Reshaping a nanobody against a Planctomycetales STAS domain

The surface covered by this nanobody was almost entirely helical, a mix of charged and hydrophobic side chains on a STAS domain-containing protein from Planctomycetales. Every structure and binding outcome here was computed, and nothing was measured.

Target sequence: MTPRCRQERNPMSSPKFFRVESSDDALIIAAVANIHGLVEDEVRDECDALIEQLEKNNSKHAIIDLEALDYFGSIMLELMVVVWKKVNKSGGTFAVCSVSKVGQEILKTAKFDTIWPILKSREEAIANVNS

Starting nanobody: QVQLVESGGGLVQPGGSLRLSCAASGFIFGVLLTSWVRQAPGEGFEWVSSIDEDGDTIDGDSAKGRFTTSRDDAKNTLYLQMSNLQPEDTGVYYCATIRSLSRFPIEVSWGQGTQVTVSS

The two are predicted to dock like this:
């Protein structure tokens, strides 16, 4: 509930669309706002910045939390592939969680459901990547 | 639209090798990922391996140590070199692409598949 950043610093310039958290050896990337429609250029810019930041991160595992999204498009999928590649190269585990029914159909159509663990909740995803 | 044609499947004995090809044609811009996926009789799809737009490969558990994915950009052809094949590798092998362009829906294309049968 209460952000942990409040204890160390005030996140005055929090990104509009993504929030990055750490849990043990896992990096958690959560979509926190609707990322469709007219904001596409802003989402792309934030996604590019996030990817650059991730190149410097040494977390072994990664989790993408899609709870805030009722569906997603090409920008979000590209981000998931980039994060998956990074984690796979370091021998870690990649998981996706809290995917809507529509989101699950998108992933199934692209066969990512055969590649990625898709868990019901963030807790299950954390347990999955740490097992 | 991307068109994909798989070839190179066949009957092979356990321990044998095969090289599968996936020839791509049509509009190939924006290809985010190309994957090998297989389906054994009466079962669901199993991811085998993927290659991204930079040529980096990612292997599934079934492929590690036995299968090698490569690409010939001049021919727009993806290859799967399979070695030490076992009966559980029997199935139809599909090539699938995902095109990801801004302002357009994600586009998924499949080939027709090529049969691999590993039997004594």
């Amino acid at each position: 509930m209460t952000p942990r950043c409040r204890q160390e610093r005030n996140p005055m310039s929090s990104p509009k669309f993504f929030r990055v958290e750490s849990s043990d050896d896992a990096l958690i990337i959560a979509a926190v706002a609707n990322i469709h429609g007219l904001v596409e250029d802003e989402v792309r810019d934030e996604c590019d910045a996030l990817i650059e930041q991730l190149e410097k991160n040494n977390s072994k595992h990664a989790i993408i939390d899609l709870e805030a999204l009722d569906y997603f498009g090409s920008i979000m999928l590209e981000l998931m592939v980039v994060v998956w590649k990074k984690v796979n190269k370091s021998g870690g585990t990649f998981a996706v969680c809290s995917v809507s029914k529509v989101g699950q159909e998108i992933l199934k159509t692209a066969k990512f459901d055969t590649i990625w663990p898709i868990l019901k909740s963030r807790e299950e995803a954390i347990a999955n990547v740490n097992s | 639209q991307v068109q994909l044609v798989e070839s190179g499947g066949g009957l092979v004995q356990p321990g044998g090798s095969l090289r599968l090809s996936c020839a791509a044609s049509g509009f190939i811009f924006g290809v985010l990922l190309t994957s090998w996926v297989r389906q054994a009789p009466g079962e669901g799809f199993e991811w085998v391996s993927s290659i991204d737009e930079d040529g980096d490969t990612i292997d599934g558990d079934s492929a590690k140590g036995r299968f090698t994915t490569s690409r010939d950009d001049a021919k727009n052809t993806l290859y799967l070199q399979m070695s030490n094949l076992q009966p559980e590798d029997t199935g139809v092998y599909y090539c699938a692409t995902i095109r990801s362009l801004s302002r357009f829906p994600i586009e998924v294309s499949w080939g027709q598949g090529t049969q691999v049968t590993v039997s004594s």

Residues are numbered sequentially along each chain, without an antibody numbering scheme. All mutations were in the nanobody, and each mutant was built from and compared with the best design so far, called the parent.

Mutant 1. Changing serine 102 to isoleucine in CDR3 was predicted to be tolerated. The serine had hydrogen-bonded to the target's Arg44, while isoleucine found no lasting contact. That bond was apparently dispensable, but nothing was gained and the parent stayed.

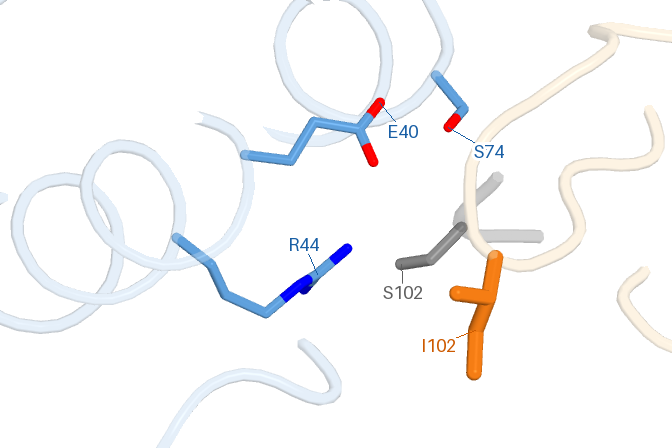
Serine 102 to isoleucine near target Glu40, Arg44 and Ser74, with the old side chain gray, the new one orange and target residues blue. Throughout, dashed lines are the polar contacts of just the one model drawn; only those that persist from model to model count as bonds in the text.

Mutant 2. Next door, leucine 101 to serine left predicted affinity about the same. Both residues hydrogen-bonded to target Ser74 through their backbone, which probably explains why the side chain mattered little. The mutation was not kept.

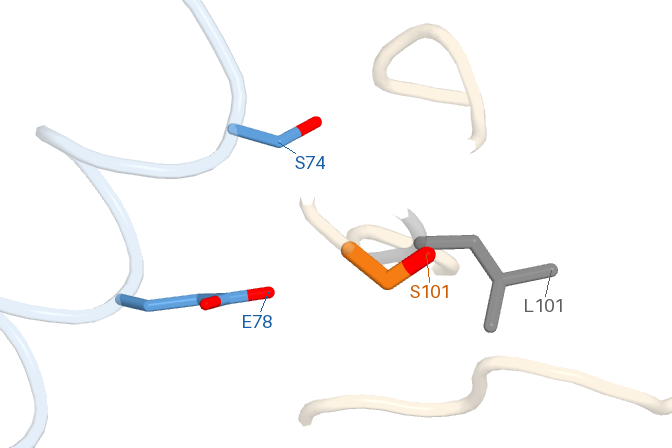
Leucine 101 to serine, with target Ser74 and Glu78.

Mutant 3. Isoleucine 58 to lysine in CDR2, together with serine 100 to isoleucine in CDR3, was predicted to be severely damaging. Ile58 had rested against target Trp84, Lys85 and Asn88, and Ser100 had hydrogen-bonded to the backbone of target Ser74. The mutant could not be placed reliably on the target. A new positive charge beside Lys85 may have been unwelcome, though either mutation could have been responsible.

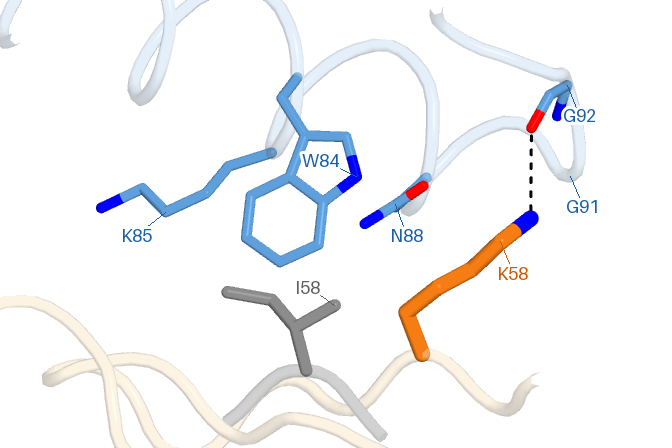
Isoleucine 58 to lysine, with target Trp84, Lys85, Asn88, Gly91 and Gly92.

Mutant 4. With isoleucine 98 changed to tryptophan in CDR3, the nanobody was predicted to bind worse. Isoleucine had fitted against the target's hydrophobic Ala110 and Phe112, whereas the mutant's binding position was uncertain. Tryptophan is also hydrophobic, so its bulk was the likelier problem.

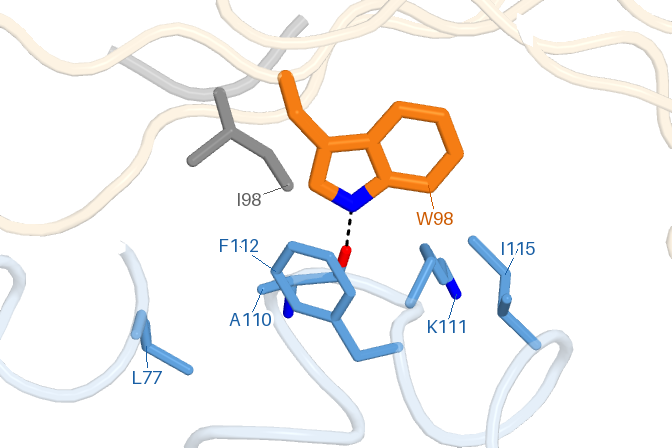
Isoleucine 98 to tryptophan among target Leu77, Ala110, Lys111, Phe112 and Ile115.

Mutant 5. Phenylalanine 104 to tyrosine in CDR3 made no real difference in silico. Phenylalanine had no consistent target contact, and tyrosine only grazed target Ser74. The added hydroxyl found no partner, and the parent was retained.

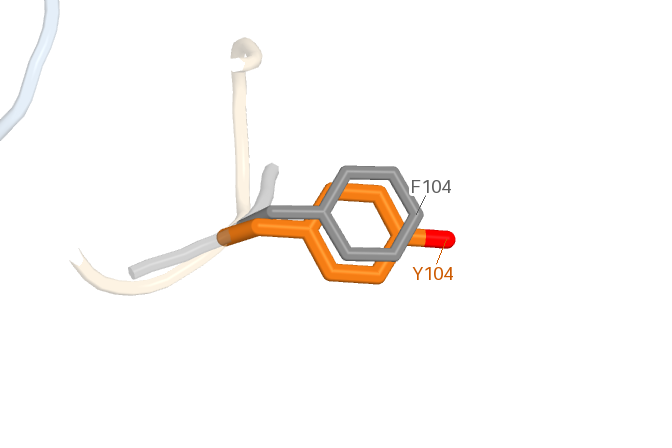
Phenylalanine 104 to tyrosine, with no target residue near enough to draw.

Mutant 6. Isoleucine 98 to phenylalanine, serine 100 to histidine and arginine 103 to histidine, all in CDR3, lowered predicted affinity. The original residues had contacted target Ala110 and Phe112, Ser74, and Glu40, respectively, and no dependable complex emerged for the mutant. Another ring at 98 may have crowded the site, but the three mutations could not be separated.

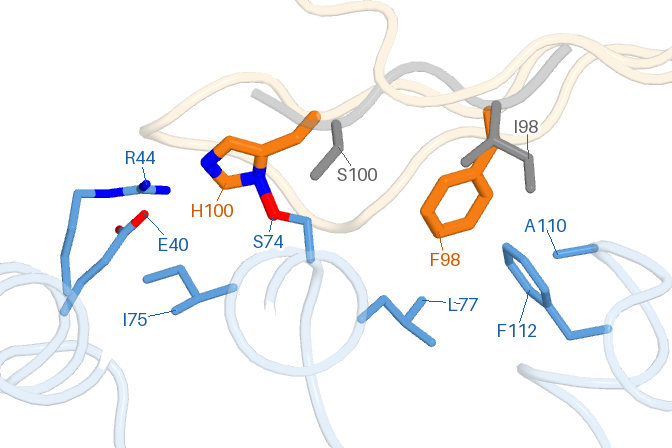
Isoleucine 98 to phenylalanine and serine 100 to histidine, with nearby target residues including Ser74, Leu77, Ala110 and Phe112.

Mutant 7. This mutant combined leucine 32 to glutamine and leucine 33 to tyrosine in CDR1 with aspartate 52 to alanine in CDR2, and it underperformed badly in silico. Leu32 had lain against target Leu77 and Glu78, Leu33 against Trp84 and Phe112, and Asp52 had formed a salt bridge with Lys85. The mutant had no convincing docked position. Disturbing hydrophobic packing while removing a charge pair was plausibly too much at once.

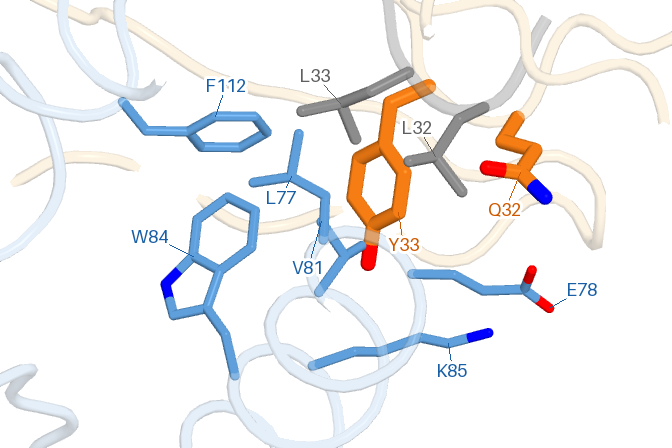
Leucine 33 to tyrosine and leucine 32 to glutamine, with target Leu77, Glu78, Val81, Trp84, Lys85 and Phe112.

Mutant 8. Serine 100 to tyrosine, phenylalanine 104 to tyrosine and proline 105 to arginine were together predicted to be advantageous, and became part of the parent. Tyr100 gave up serine's bond to target Ser74 and instead leaned on and hydrogen-bonded to Glu78. Tyr104 now met target Glu40 and Ile75, hydrogen-bonding to Asp41 and, through its backbone, to Ser74. Arg105 merely brushed Ser74, and the nanobody's Ile106 lost touch with target Gly73. Tyrosine suits such acidic surfaces because it offers both a flat ring and a hydrogen-bond donor. Since Tyr104 alone had changed little, its new contacts seemed to depend on its companions, perhaps because removing proline let the loop rearrange.

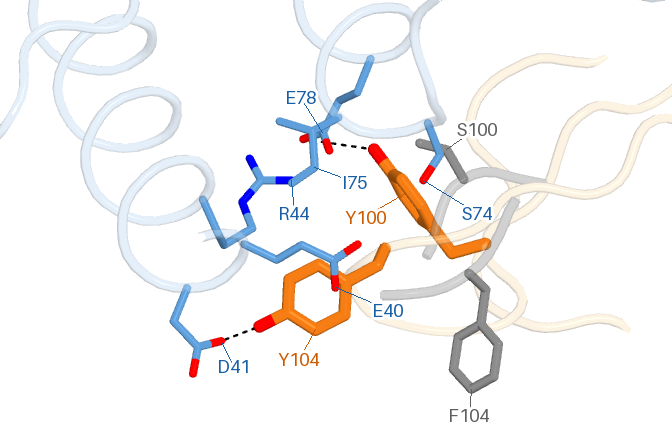
Phenylalanine 104 to tyrosine and serine 100 to tyrosine, with the old binder laid onto the new pose beside target Glu40, Asp41, Arg44, Ser74, Ile75 and Glu78.

Mutant 9. Predicted affinity was far lower after leucine 32 to phenylalanine and aspartate 56 to glutamate. In this parent, Leu32 touched target Val81, and Asp56 in CDR2 paired with target Lys89. Both mutations preserved the general chemistry but added size, and the mutant's placement was unreliable. One or both sites may have had little spare room.

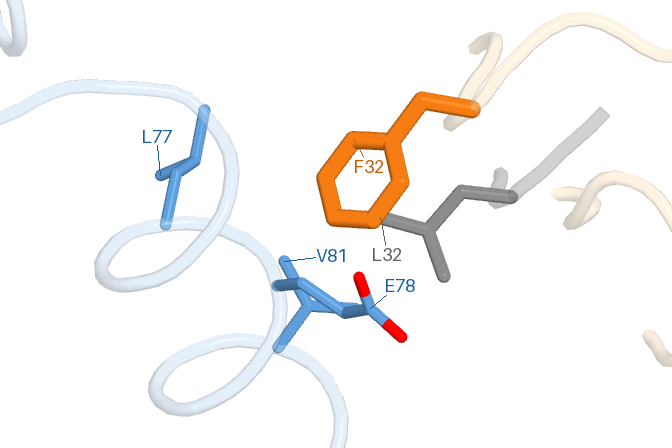
Leucine 32 to phenylalanine, with target Leu77, Glu78 and Val81.

Mutant 10. Threonine 34 to glutamine in CDR1 outperformed the parent in silico and was carried forward. Neither residue made steady contact with the target, so local contacts did not explain the gain. Elsewhere, the nanobody's Arg103 acquired a backbone hydrogen bond to target Arg44 and a salt bridge to Asp48, while its Val108 lost contact with target Ala110. The effect may have been indirect, through the position of CDR3.

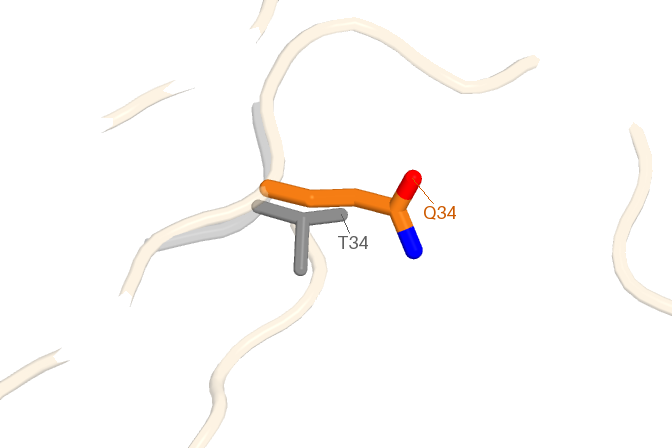
Threonine 34 to glutamine, with no target residue within drawing range.

Mutant 11. The mutant carrying tyrosine 100 to phenylalanine was predicted to bind worse. Its ring still lay against target Glu78 and also touched Ser74, but the hydrogen bond to Glu78 was gone. Some hydrophobic contacts appeared elsewhere, while the nanobody's Asp52 lost a salt bridge to target Lys89 and its Arg103 lost the bond to Arg44. Only a hydroxyl had been removed, which suggested that its bond to Glu78 helped hold the interface in place.

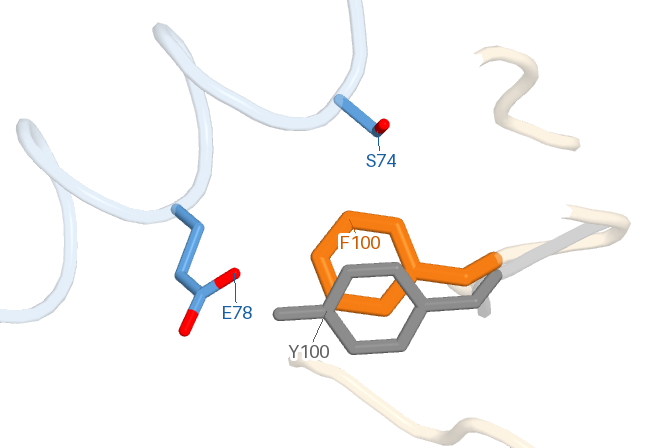
Tyrosine 100 to phenylalanine beside target Ser74 and Glu78, with the old binder overlaid on the new pose.

Mutant 12. Leucine 33 to asparagine, glutamate 53 to proline and aspartate 56 to leucine were predicted to be highly damaging as a set. Leu33 had sat against target Trp84, while Glu53 and Asp56 in CDR2 formed salt bridges with target Lys85 and Lys89. No trustworthy complex was obtained. The likely causes were lost acidic partners for the lysines, a polar group facing Trp84, or proline straining the loop.

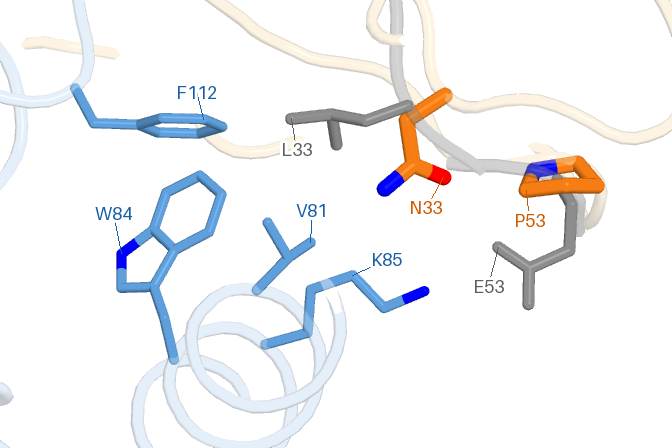
Leucine 33 to asparagine and glutamate 53 to proline, with the mutant laid onto the parent's pose near target Val81, Trp84, Lys85 and Phe112.

Mutant 13. Pairing aspartate 52 to glutamine with tyrosine 100 to aspartate gave a much lower predicted affinity. Gln52 still touched target Lys85 but lacked the salt bridge to Lys89, and Asp100 put a negative charge beside target Glu78, where tyrosine had donated a hydrogen bond. The nanobody shifted, and its Tyr104 lost the bond to target Asp41. Lost attraction and new repulsion may both have contributed.

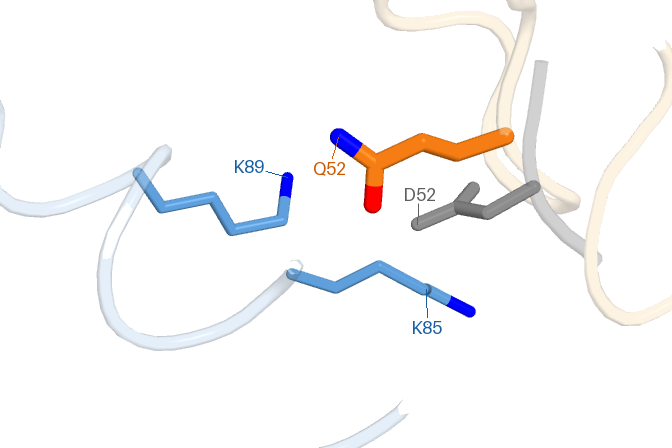
Aspartate 52 to glutamine, with target Lys85 and Lys89.

Mutant 14. Tyrosine 104 to tryptophan, with arginine 105 back to proline, fell far below the parent in silico. Tyr104 had nestled against target Glu40, Asp41 and Arg44, hydrogen-bonding to Asp41. Tryptophan instead settled on target Tyr71, Phe72 and Gly73, and Pro105 lost arginine's faint contact with Ser74. The nanobody moved, breaking its contacts from Leu33 to target Trp84 and from Asp52 to Lys85 and Lys89. The larger ring, the stiffer loop or both may have displaced it.

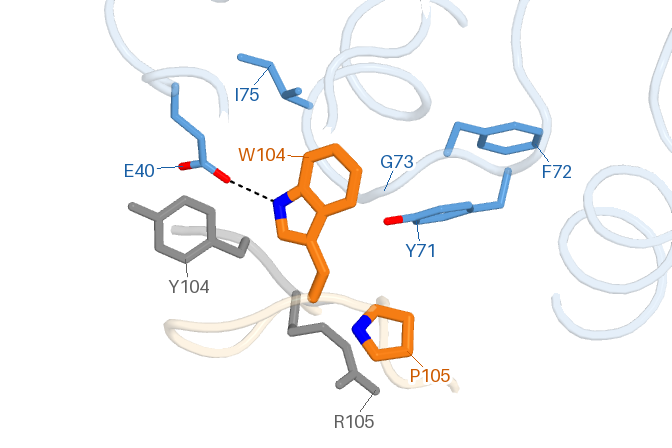
Tyrosine 104 to tryptophan and arginine 105 to proline, with the old binder superimposed on the new pose near target Glu40, Tyr71, Phe72, Gly73 and Ile75.

Mutant 15. Isoleucine 58 to leucine and isoleucine 106 to leucine were predicted to bind better in combination, and both were kept. Leu58 retained the contacts with target Trp84, Lys85 and Asn88. Leu106 in CDR3 preserved a backbone hydrogen bond to target Ser74 and contact with Ser74 and Leu77, and also reached Glu78. Different branching at the same size may have improved the fit, though neither mutation was tested alone.

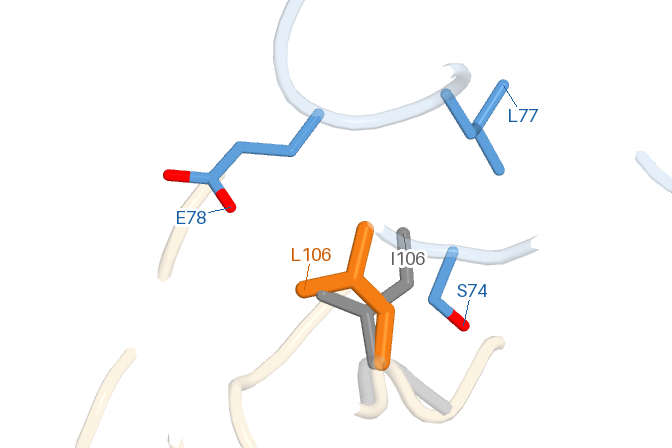
Isoleucine 106 to leucine, with target Ser74, Leu77 and Glu78.

That mutant was the best overall and was predicted to bind far better than the starting nanobody, with a confidently modelled interface. It carried Gln34, Leu58, Tyr100, Tyr104, Arg105 and Leu106.

Final nanobody: QVQLVESGGGLVQPGGSLRLSCAASGFIFGVLLQSWVRQAPGEGFEWVSSIDEDGDTLDGDSAKGRFTTSRDDAKNTLYLQMSNLQPEDTGVYYCATIRYLSRYRLEVSWGQGTQVTVSS

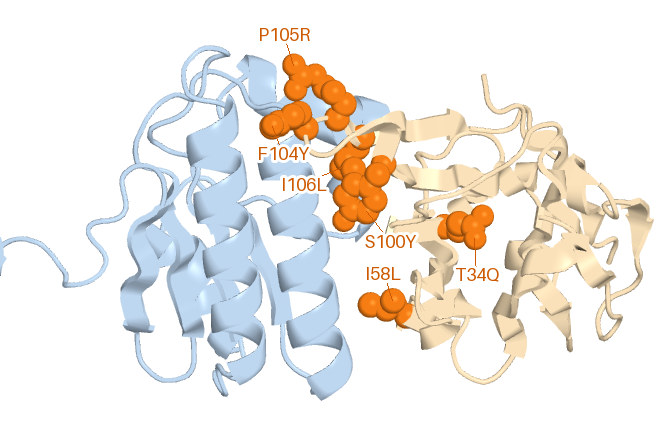
The final complex, with the target pale blue, the nanobody pale orange and the side chains that differ from the start as orange spheres.

For this target, the predictions favored medium-sized aliphatic side chains over the hydrophobic surface: nanobody Leu32 at target Val81, Leu33 and Leu58 at Trp84, Ile98 at Phe112, and Leu106 at Leu77. Framework Phe45, Trp47 and Trp110, never mutated, extended that cover to target Lys111, Thr114 and Ile115.

Around it, the predictions favored complementary polar groups. Acidic nanobody residues at 52, 53 and 56 faced target Lys85 and Lys89. Tyrosines at 100 and 104 hydrogen-bonded to target Glu78 and Asp41, while Arg103 paired with Asp45 and Asp48, and Arg105 with Glu40. Glutamine at 34 helped without touching the target, and positions 101 and 102 tolerated the changes tried.

The clearest things to avoid were tryptophan at 98 and loss of the hydroxyl at 100. With less certainty, because those mutations came in groups, the predictions also disfavored aromatic or polar residues at 32 and 33, removing the CDR2 acids, tryptophan at 104 with proline at 105, and like charges facing target Lys85 or Glu78.